The target is a PRC-barrel domain containing protein from Streptomyces.

Target sequence, possibly one domain of the protein: MADDLWSYSPTCGHRSGMDLAGWSVMATDGFVGRVDEHSEEAGDAHLVLDAGAWIFGRLLIPASAVVRCEPEERTIRLGLSRGQVEDAPQHLTETDRADRQYREDVAAYFVAAARARRSAAS

Starting nanobody, numbered sequentially along the chain: QVQLQESGGGLVAAGGSLRLSCAASGNLDSFANVGWYRQAPGKERELVASIQSNGRTNYADSVKGRFTISRDNAKNTVYLAMASLKPEDTAVYYCAARVRISRIPDEDIRTAGLYWGQGTQVTVSS

Predicted complex (target, then binder):
């Protein structure tokens, strides 16, 4: 279950080798920021979101939260609302991003968010 | 309109302590995040501490273990407790706050809902 968290869905349209830096990131109800960095490393696929001035840090977003990659629009669509993105655990530094406790907090948050989304879908 | 007012700055000897306050003149419950920035002469403004609405805190490496950010919702105030101060901590300290996205009108969130205080000077003497 947690291992699937750090992988792109086979249906989201991500292809190996895409350069996502600078792409817009859209929550279900609007824009939340741009991709700062990203990785497709097996078992660790993710985006780092730069939300500009609306947060005081960066967000680590597991690849499983991506529901669609739209290359023609240079847009990533997440399966989360803007409020859910806002409440995700933030980090300030690359050292903090690699911290085990931070990574566990991120994993727990997004697993819970994914379960809530599946429970709300009809 | 939300206003932020910092207080608590001043001159302090190296090794000393100060507590900065950031009082909001608005609905503090509307803030998702509050941060403290500082700007030393000739340097860029840097984020030194932040606190999310759920209480999660983050600190720059240069202040970890010495600074503590906290929030008092009853007083509508965020604090920065600074201990073991060094001359390198000399700067103007700014409070910044971001309104929750759900309370922002239909517009680009990059610029909407971010508020700054006027700053308070902290000077640490050798």
């Amino acid at each position: 279950m947690a291992d699937d968290l750090w992988s792109y869905s086979p249906t989201c349209g991500h292809r190996s080798g895409m350069d996502l830096a600078g792409w817009s990131v859209m929550a279900t109800d609007g824009f939340v920021g741009r991709v700062d960095e990203h990785s497709e490393e097996a078992g660790d696929a993710h985006l780092v979101l730069d939300a500009g001035a609306w947060i005081f840090g960066r967000l680590l977003i597991p690849a499983s939260a991506v529901v669609r990659c739209e290359p023609e629009e240079r847009t990533i669509r997440l399966g989360l609302s803007r409020g859910q993105v806002e409440d995700a655990p933030q980090h300030l530094t690359e050292t903090d991003r690699a911290d085990r406790q931070y990574r566990e907090d991120v994993a727990a948050y997004f697993v819970a968010a994914a379960r809530a989304r599946r429970s709300a879908a009809s | 309109q939300v206003q932020l007012q910092e207080s608590g700055g001043g001159l302090v000897a190296a090794g000393g302590s100060l507590r900065l306050s950031c009082a909001a003149s608005g609905n503090l419950d509307s803030f998702a995040n509050v941060g403290w920035y500082r700007q030393a002469p000739g340097k860029e403004r840097e984020l030194v501490a932040s606190i999310q609405s759920n209480g999660r805190t983050n600190y720059a490496d240069s202040v970890k273990g010495r600074f503590t950010i906290s929030r008092d919702n009853a007083k509508n105030t965020v604090y920065l407790a600074m201990a073991s101060l060094k001359p390198e901590d000399t700067a103007v300290y700014y409070c910044a706050a971001r309104v929750r996205i759900s309370r922002i009108p239909d517009e680009d969130i990059r610029t909407a809902g971010l508020y700054w205080g006027q700053g308070t000077q902290v000077t640490v003497s050798s």

All the structures and binding changes here come from computer prediction, and none has been measured in the lab.

The first step mutates the binder's Ser53 to Phe and Arg98 to Trp. Ser53, in CDR2, just grazes the target's Asp87, while Arg98, in CDR3, lies against a target loop at Ala53, Trp54 and Ile55. The prediction hardly changes, so the starting design remains the baseline. Trp98 keeps those loop contacts and adds the target's Phe56, and Phe53 still only grazes Asp87. A large aromatic side chain can apparently cover this loop much as arginine does.

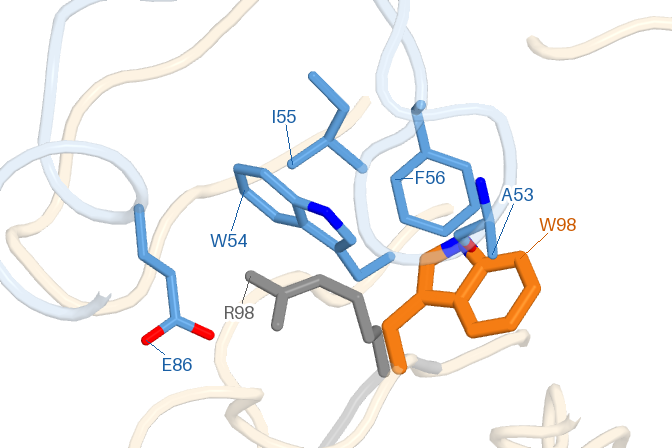
Binder Arg98 to Trp beside target Ala53, Trp54, Ile55 and Phe56, with the old side chain gray, the new one orange and target residues blue. Each close-up shows one of several predicted models, with close polar atoms joined by dashes; the text goes by what most predictions agree on, which may be fewer bonds.

Step two changes the binder's Arg56 to Pro and Ile109 to Asn. Arg56, in CDR2, rests on the target's Pro89 and forms a salt bridge with its Asp105. Ile109, in CDR3, sits on a hydrophobic patch of target Phe31, Val32 and Trp54. This design ranks far worse and is dropped. Neither new residue holds a steady contact with the target. Proline probably lacks the reach and asparagine suits a greasy surface poorly, though their shares of the loss can't be separated.

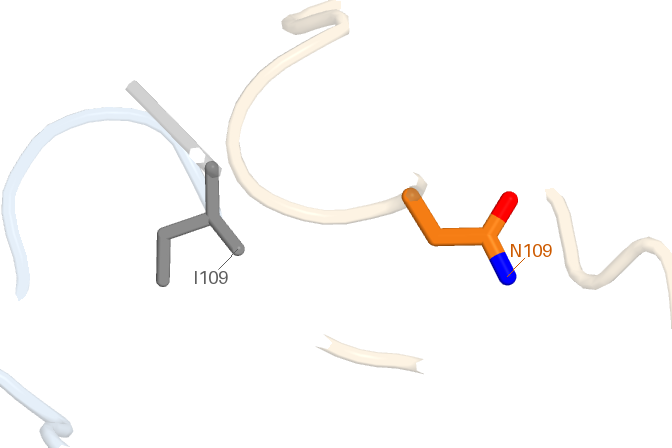
Binder Ile109 to Asn, with the old binder laid onto the new pose.

Next, the binder's Arg56 goes to Thr and Arg98 to Asn, replacing the side chains that reach the target's Pro89 and Asp105 and its Ala53 to Ile55 stretch. The pair comes out behind in the prediction. Thr56 only brushes Pro89, and Asn98 keeps just Trp54. Both side chains are likely too short to cover the same ground.

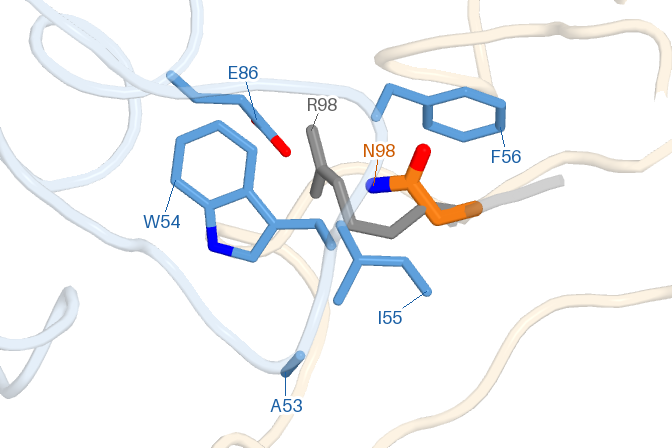
Binder Arg98 to Asn, shown with target Ala53, Trp54, Ile55 and Phe56.

Step four takes the binder's Asn33 to Tyr and Ile109 to Leu. Asn33, in CDR1, touches the target's Phe56 and hydrogen bonds to its Gln90, while Ile109 covers the patch around target Phe31. The result ranks worse. Tyr33 stays on Phe56 but loses the hydrogen bond, and Leu109 retains only Phe31. Leucine is about as hydrophobic as isoleucine, so its reduced contact may be a matter of shape.

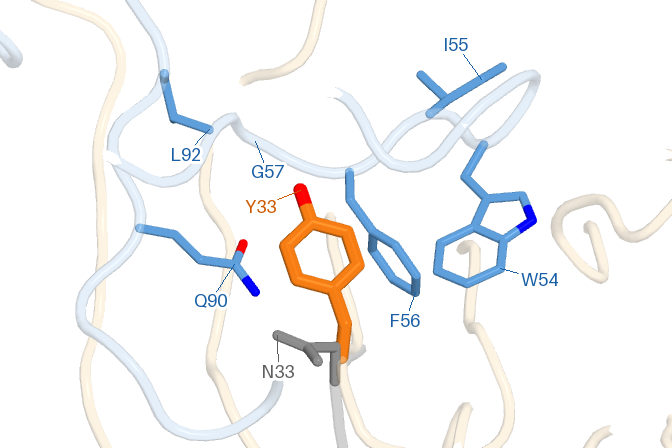
Binder Asn33 to Tyr near target Phe56 and Gln90.

In step five, the binder's Asn33, the partner of target Phe56 and Gln90, becomes Leu. So does Asp108, a CDR3 residue with no lasting target contact. The prediction puts this design behind the baseline. Leu33 touches both target residues but its side chain cannot hydrogen bond, and Leu108 stays off the interface. The missing bond to Gln90 is a plausible cause, shared with the previous step.

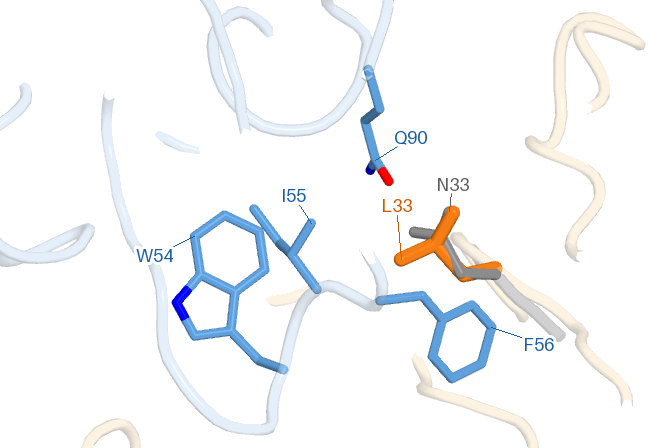
Binder Asn33 to Leu, with target Trp54, Ile55, Phe56 and Gln90.

Step six mutates the binder's Ala32 to Pro and Asp108 to Ser. Ala32, in CDR1, leans on the target's Glu86, and Asp108 has no steady partner. The design ranks about level, and the baseline stays. Pro32 makes the same contact and Ser108 makes none, so the target probably sees little difference.

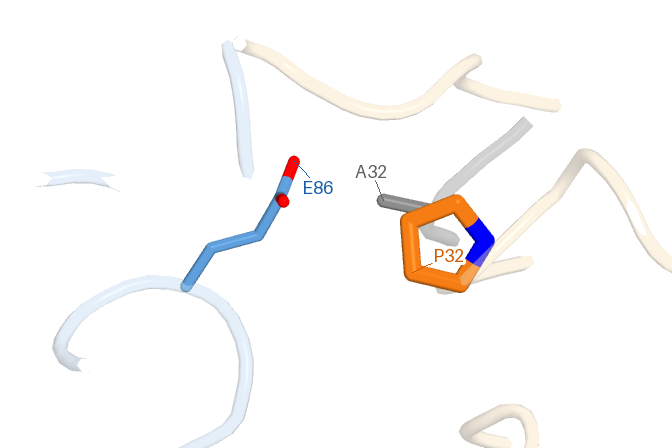
Binder Ala32 to Pro next to target Glu86.

Then come the binder's Arg56 to Tyr and Asp108 to Tyr. The arginine spans target Pro89 and Asp105, while the aspartate lies outside the interface. The prediction is essentially a tie, and neither mutation is kept. Tyr56 lies against both Pro89 and Asp105, and Tyr108 finds no partner. The salt bridge seems dispensable when a side chain is large enough to cover the same site.

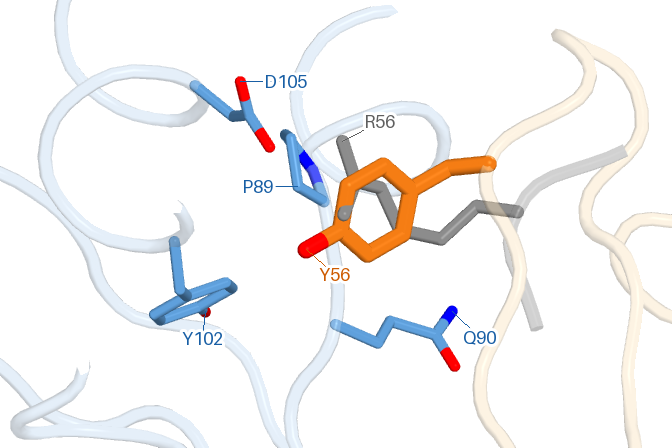
Binder Arg56 to Tyr among target Pro89, Gln90, Tyr102 and Asp105.

Step eight changes the binder's Arg56 to Ser and Asn58 to Asp. These CDR2 neighbours contact the target's Pro89 and Asp105, and its Leu92, respectively. The design comes out far behind in the prediction. No reliable bound arrangement emerges, so there are no new contacts to read. Serine gives up reach, and the pair shifts CDR2 toward negative charge near an acidic part of the target. Either could contribute.

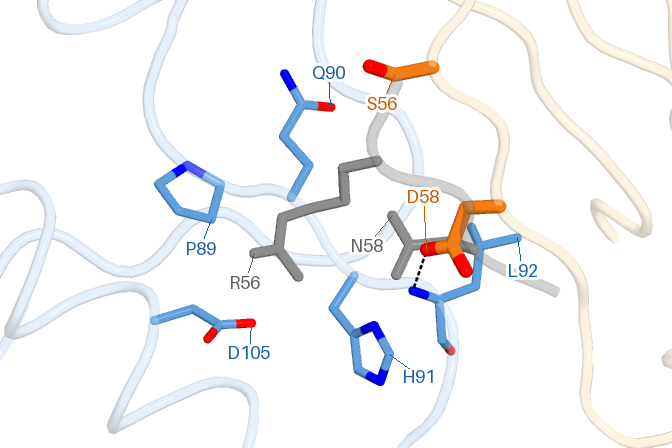
Binder Arg56 to Ser and Asn58 to Asp, with target Pro89, Gln90, His91, Leu92 and Asp105.

Step nine is a single mutation, the binder's Asn33 to Thr, at the position touching target Phe56 and Gln90. It ranks about the same, leaving the baseline as it is. Threonine preserves both the Phe56 contact and the hydrogen bond to Gln90. Set beside the Tyr and Leu designs, this suggests that the position suits a small polar side chain able to make that bond.

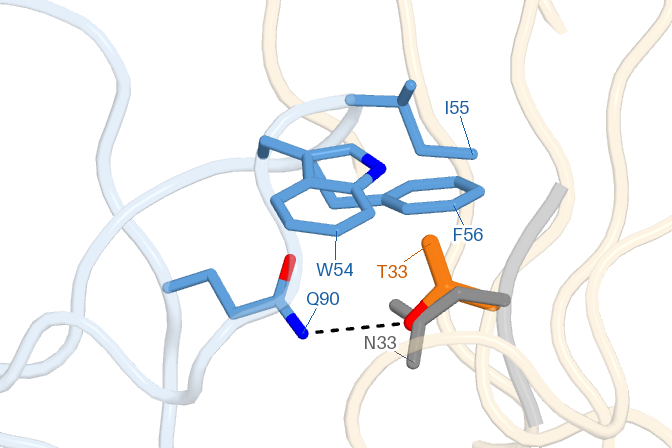
Binder Asn33 to Thr beside target Phe56 and Gln90.

Step ten mutates the binder's Gln52 to Leu and Ile101 to Tyr. Gln52, in CDR2, hydrogen bonds to the target backbone at Ala88 and Gln90. Ile101, in CDR3, nestles against target Trp54, Arg82 and Glu86, with a backbone hydrogen bond to Glu86. This one ranks far worse, and the prediction cannot place the binder with any certainty. Leucine cannot make glutamine's hydrogen bonds and tyrosine may be too bulky for the isoleucine's niche, but neither explanation is tested alone.

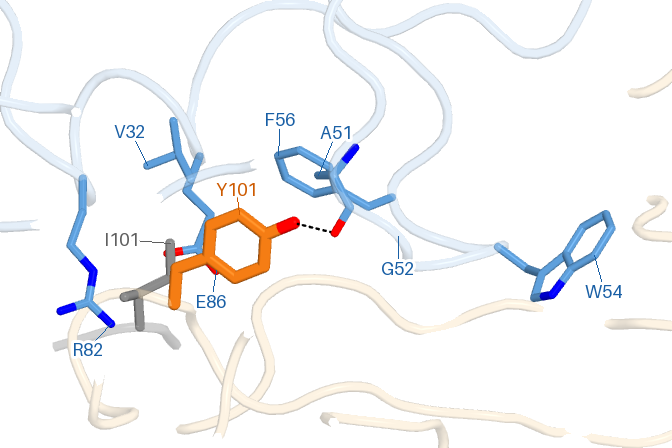
Binder Ile101 to Tyr, with target Trp54, Arg82, Glu86 and nearby residues.

The binder's Asn58, which rests on the target's Leu92, goes to Gln in step eleven. The ranking barely moves, and the mutation is set aside. The longer side chain keeps Leu92 and also reaches the target's Gln90. A neutral amide of either length seems acceptable here, and the extra contact brings no evident benefit.

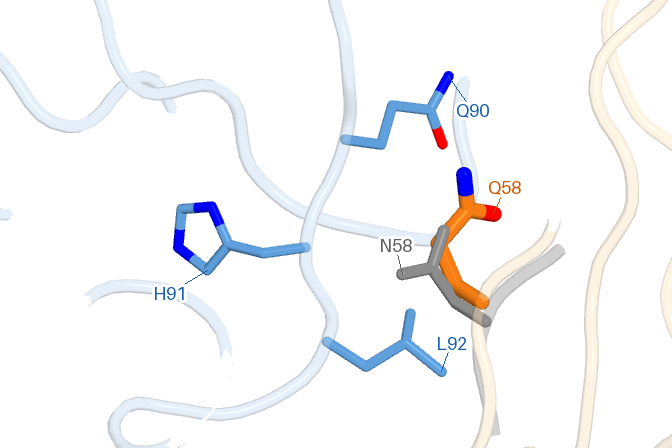
Binder Asn58 to Gln alongside target Gln90, His91 and Leu92.

Step twelve changes the binder's Arg110 to Leu. This CDR3 arginine lies on the target's Phe31, close to the target's own positively charged Arg34. The mutation comes out ahead in the prediction and joins the baseline. Leu110 packs against both Phe31 and Arg34, probably relieving the repulsion while keeping a hydrophobic contact. Elsewhere in CDR3, Arg98 gains a hydrogen bond to the backbone of target Ile55, and Ile109 forms a backbone-to-backbone bond with target Ala53.

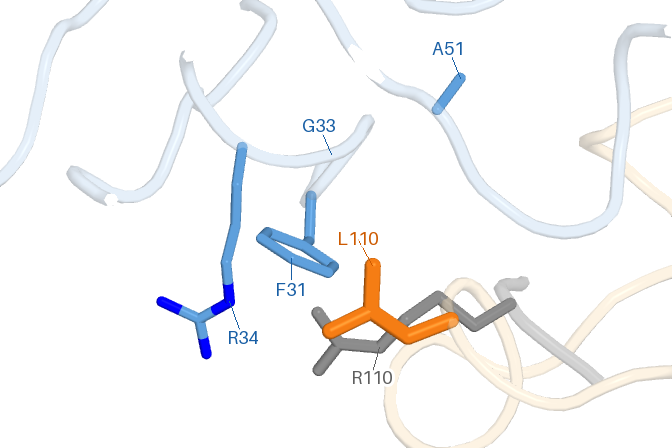
Binder Arg110 to Leu near target Phe31 and Arg34.

On that baseline, step thirteen takes the binder's Arg56 to Tyr and Leu114 to Ile. Arg56 contacts target Pro89 and Asp105, and Leu114, in CDR3, touches target Phe56. The design ranks better, and both mutations are carried forward. Tyr56 covers Pro89 and Asp105 and now hydrogen bonds to the aspartate, while Ile114 stays on Phe56. The new bond may help, but Tyr56 was part of a tie in step seven, so the gain could also come from Ile114 or from the combination with Leu110.

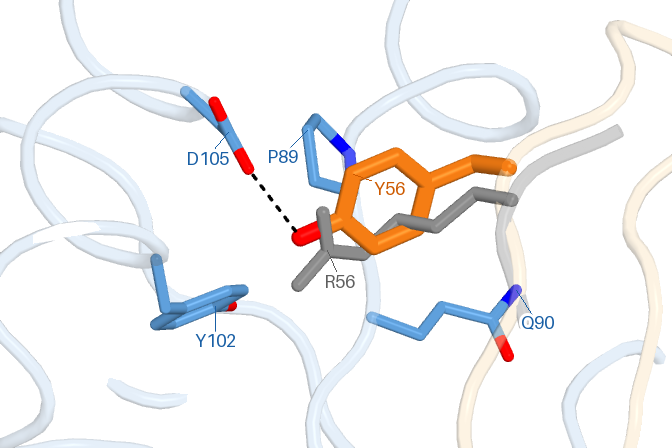
Binder Arg56 to Tyr, shown with target Pro89, Gln90, Tyr102 and Asp105.

Step fourteen mutates the binder's Arg98 to Lys and Ile109 to Phe. By now Arg98 lies along the target loop from Ala53 to Phe56 and hydrogen bonds to its backbone at Gly52, Ala53 and Ile55. Ile109 touches target Phe31 and Trp54 and has its backbone bond to Ala53. The pair falls far behind in the prediction. Lys98 keeps the packing but bonds only to Ile55. Phe109 adds target Val32 but loses the Ala53 bond, and binder Leu110 loses touch with target Arg34. Lysine has the charge without arginine's broad, flat end, and the bulkier phenylalanine may displace CDR3.

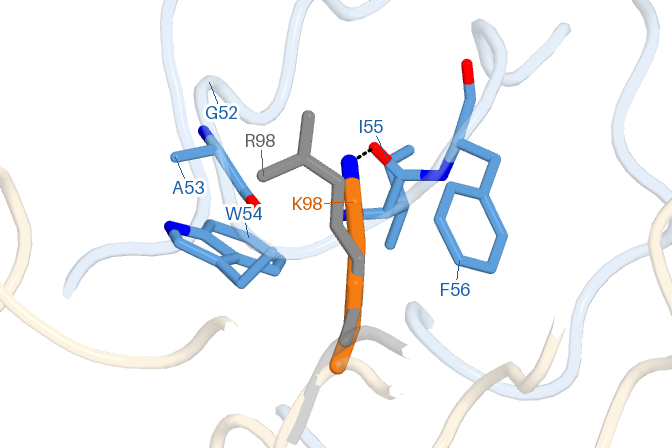
Binder Arg98 to Lys along the target loop from Gly52 to Phe56.

In step fifteen, the binder's Ser53 goes to Pro and Arg98 to Asn. The serine skims target Asp87, and the arginine grips the target loop from Gly52 to Phe56. The result ranks far worse than the baseline. Pro53 has no steady contact, and Asn98 still touches the loop but hydrogen bonds only to Ala53. Proline may strain CDR2, and asparagine may be too small. Since Trp98 was tolerated on the starting design, size and flatness could matter here as well as hydrogen bonding.

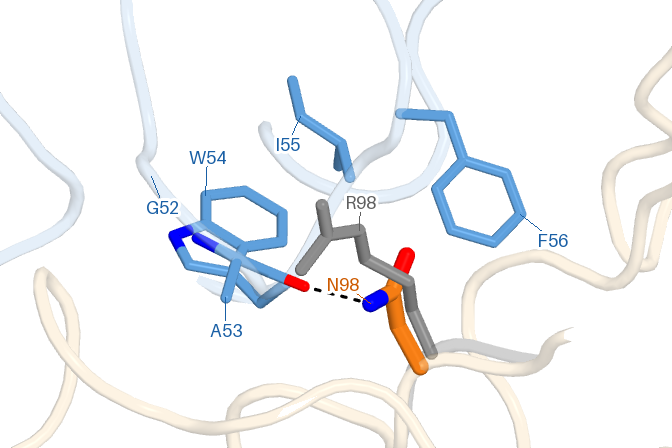
Binder Arg98 to Asn, with target Gly52, Ala53, Trp54, Ile55 and Phe56.

Step sixteen changes two CDR1 residues in the binder, Asn33 to Thr and Val34 to Met. Asn33 contacts target Phe56 and Gln90, while Val34 is only at the fringe of Phe56. This design comes out ahead and becomes the baseline. Thr33 keeps the hydrogen bond to Gln90 and packs on both residues, and Met34 remains marginal. The binder's framework Tyr37 shifts from target Phe56 to Ile55, hydrogen bonding to its backbone. Thr33 alone made little difference on the starting design, so Met34 may act indirectly, but its own contacts don't explain the gain.

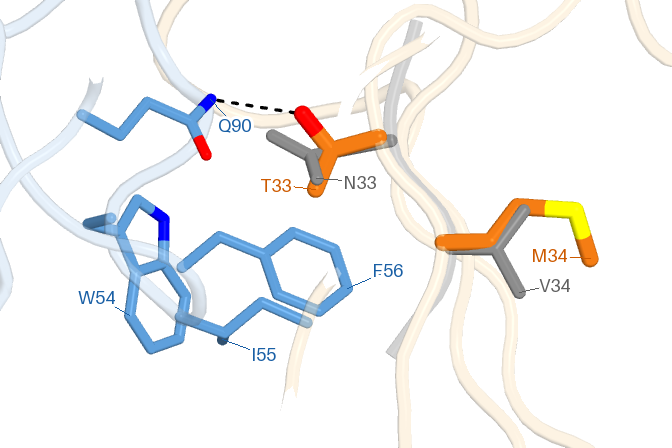
Binder Asn33 to Thr and Val34 to Met, near target Trp54, Ile55, Phe56 and Gln90.

That design is the best overall. It carries Asn33 to Thr, Val34 to Met, Arg56 to Tyr, Arg110 to Leu and Leu114 to Ile, and it ranks far better than the start, with a confidently predicted interface.

Final sequence: QVQLQESGGGLVAAGGSLRLSCAASGNLDSFATMGWYRQAPGKERELVASIQSNGYTNYADSVKGRFTISRDNAKNTVYLAMASLKPEDTAVYYCAARVRISRIPDEDILTAGIYWGQGTQVTVSS

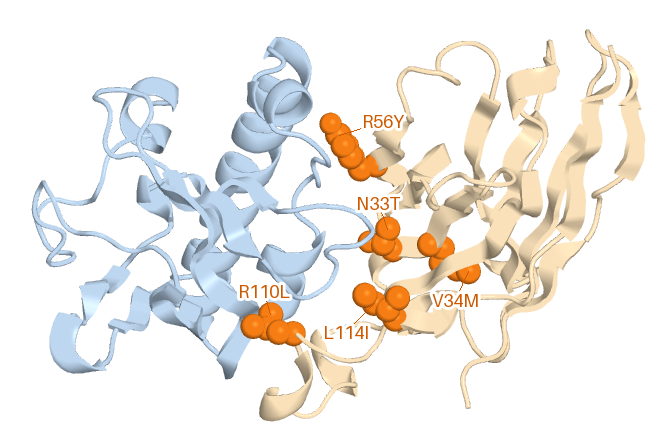
The whole final complex, with the target pale blue, the binder pale orange and the side chains that differ from the start as orange spheres.

The predictions favor a binder that wraps the target's exposed Ile55 and Phe56. Binder Tyr37, Ile114 and Trp116 meet Ile55, while Thr33, Leu47, Ser50, Ala96 and Arg98 surround Phe56. Position 98 seems to need a large, flat-ended side chain, with arginine also bonding to the loop's backbone. On the neighbouring strand surface, the favored residues are isoleucine at binder position 109, against target Phe31, and an uncharged, hydrophobic leucine at 110, beside target Arg34. That leucine is the only gain traced to a single mutation.

Around the target's Gln90, the predictions favor neutral hydrogen bonding side chains: Thr or Asn at binder position 33, Gln at 52, and Asn or Gln at 58. Position 56 does best with Tyr or Arg, long enough to span target Pro89 and Asp105. Binder Ile101 sits against target Arg82 and Glu86, flanked in the final model by salt bridges from binder Arg100 to Glu86 and Asp87, and from binder Asp106 to Arg82.

The predictions argue against a positive charge beside the target's Arg34. With less certainty, because these mutations came in pairs, they also disfavor short side chains at binder positions 56 and 98, lysine at 98, aspartate at 58, a bulky ring at 101, replacing Ile109, and giving up the hydrogen bonds at 33 and 52.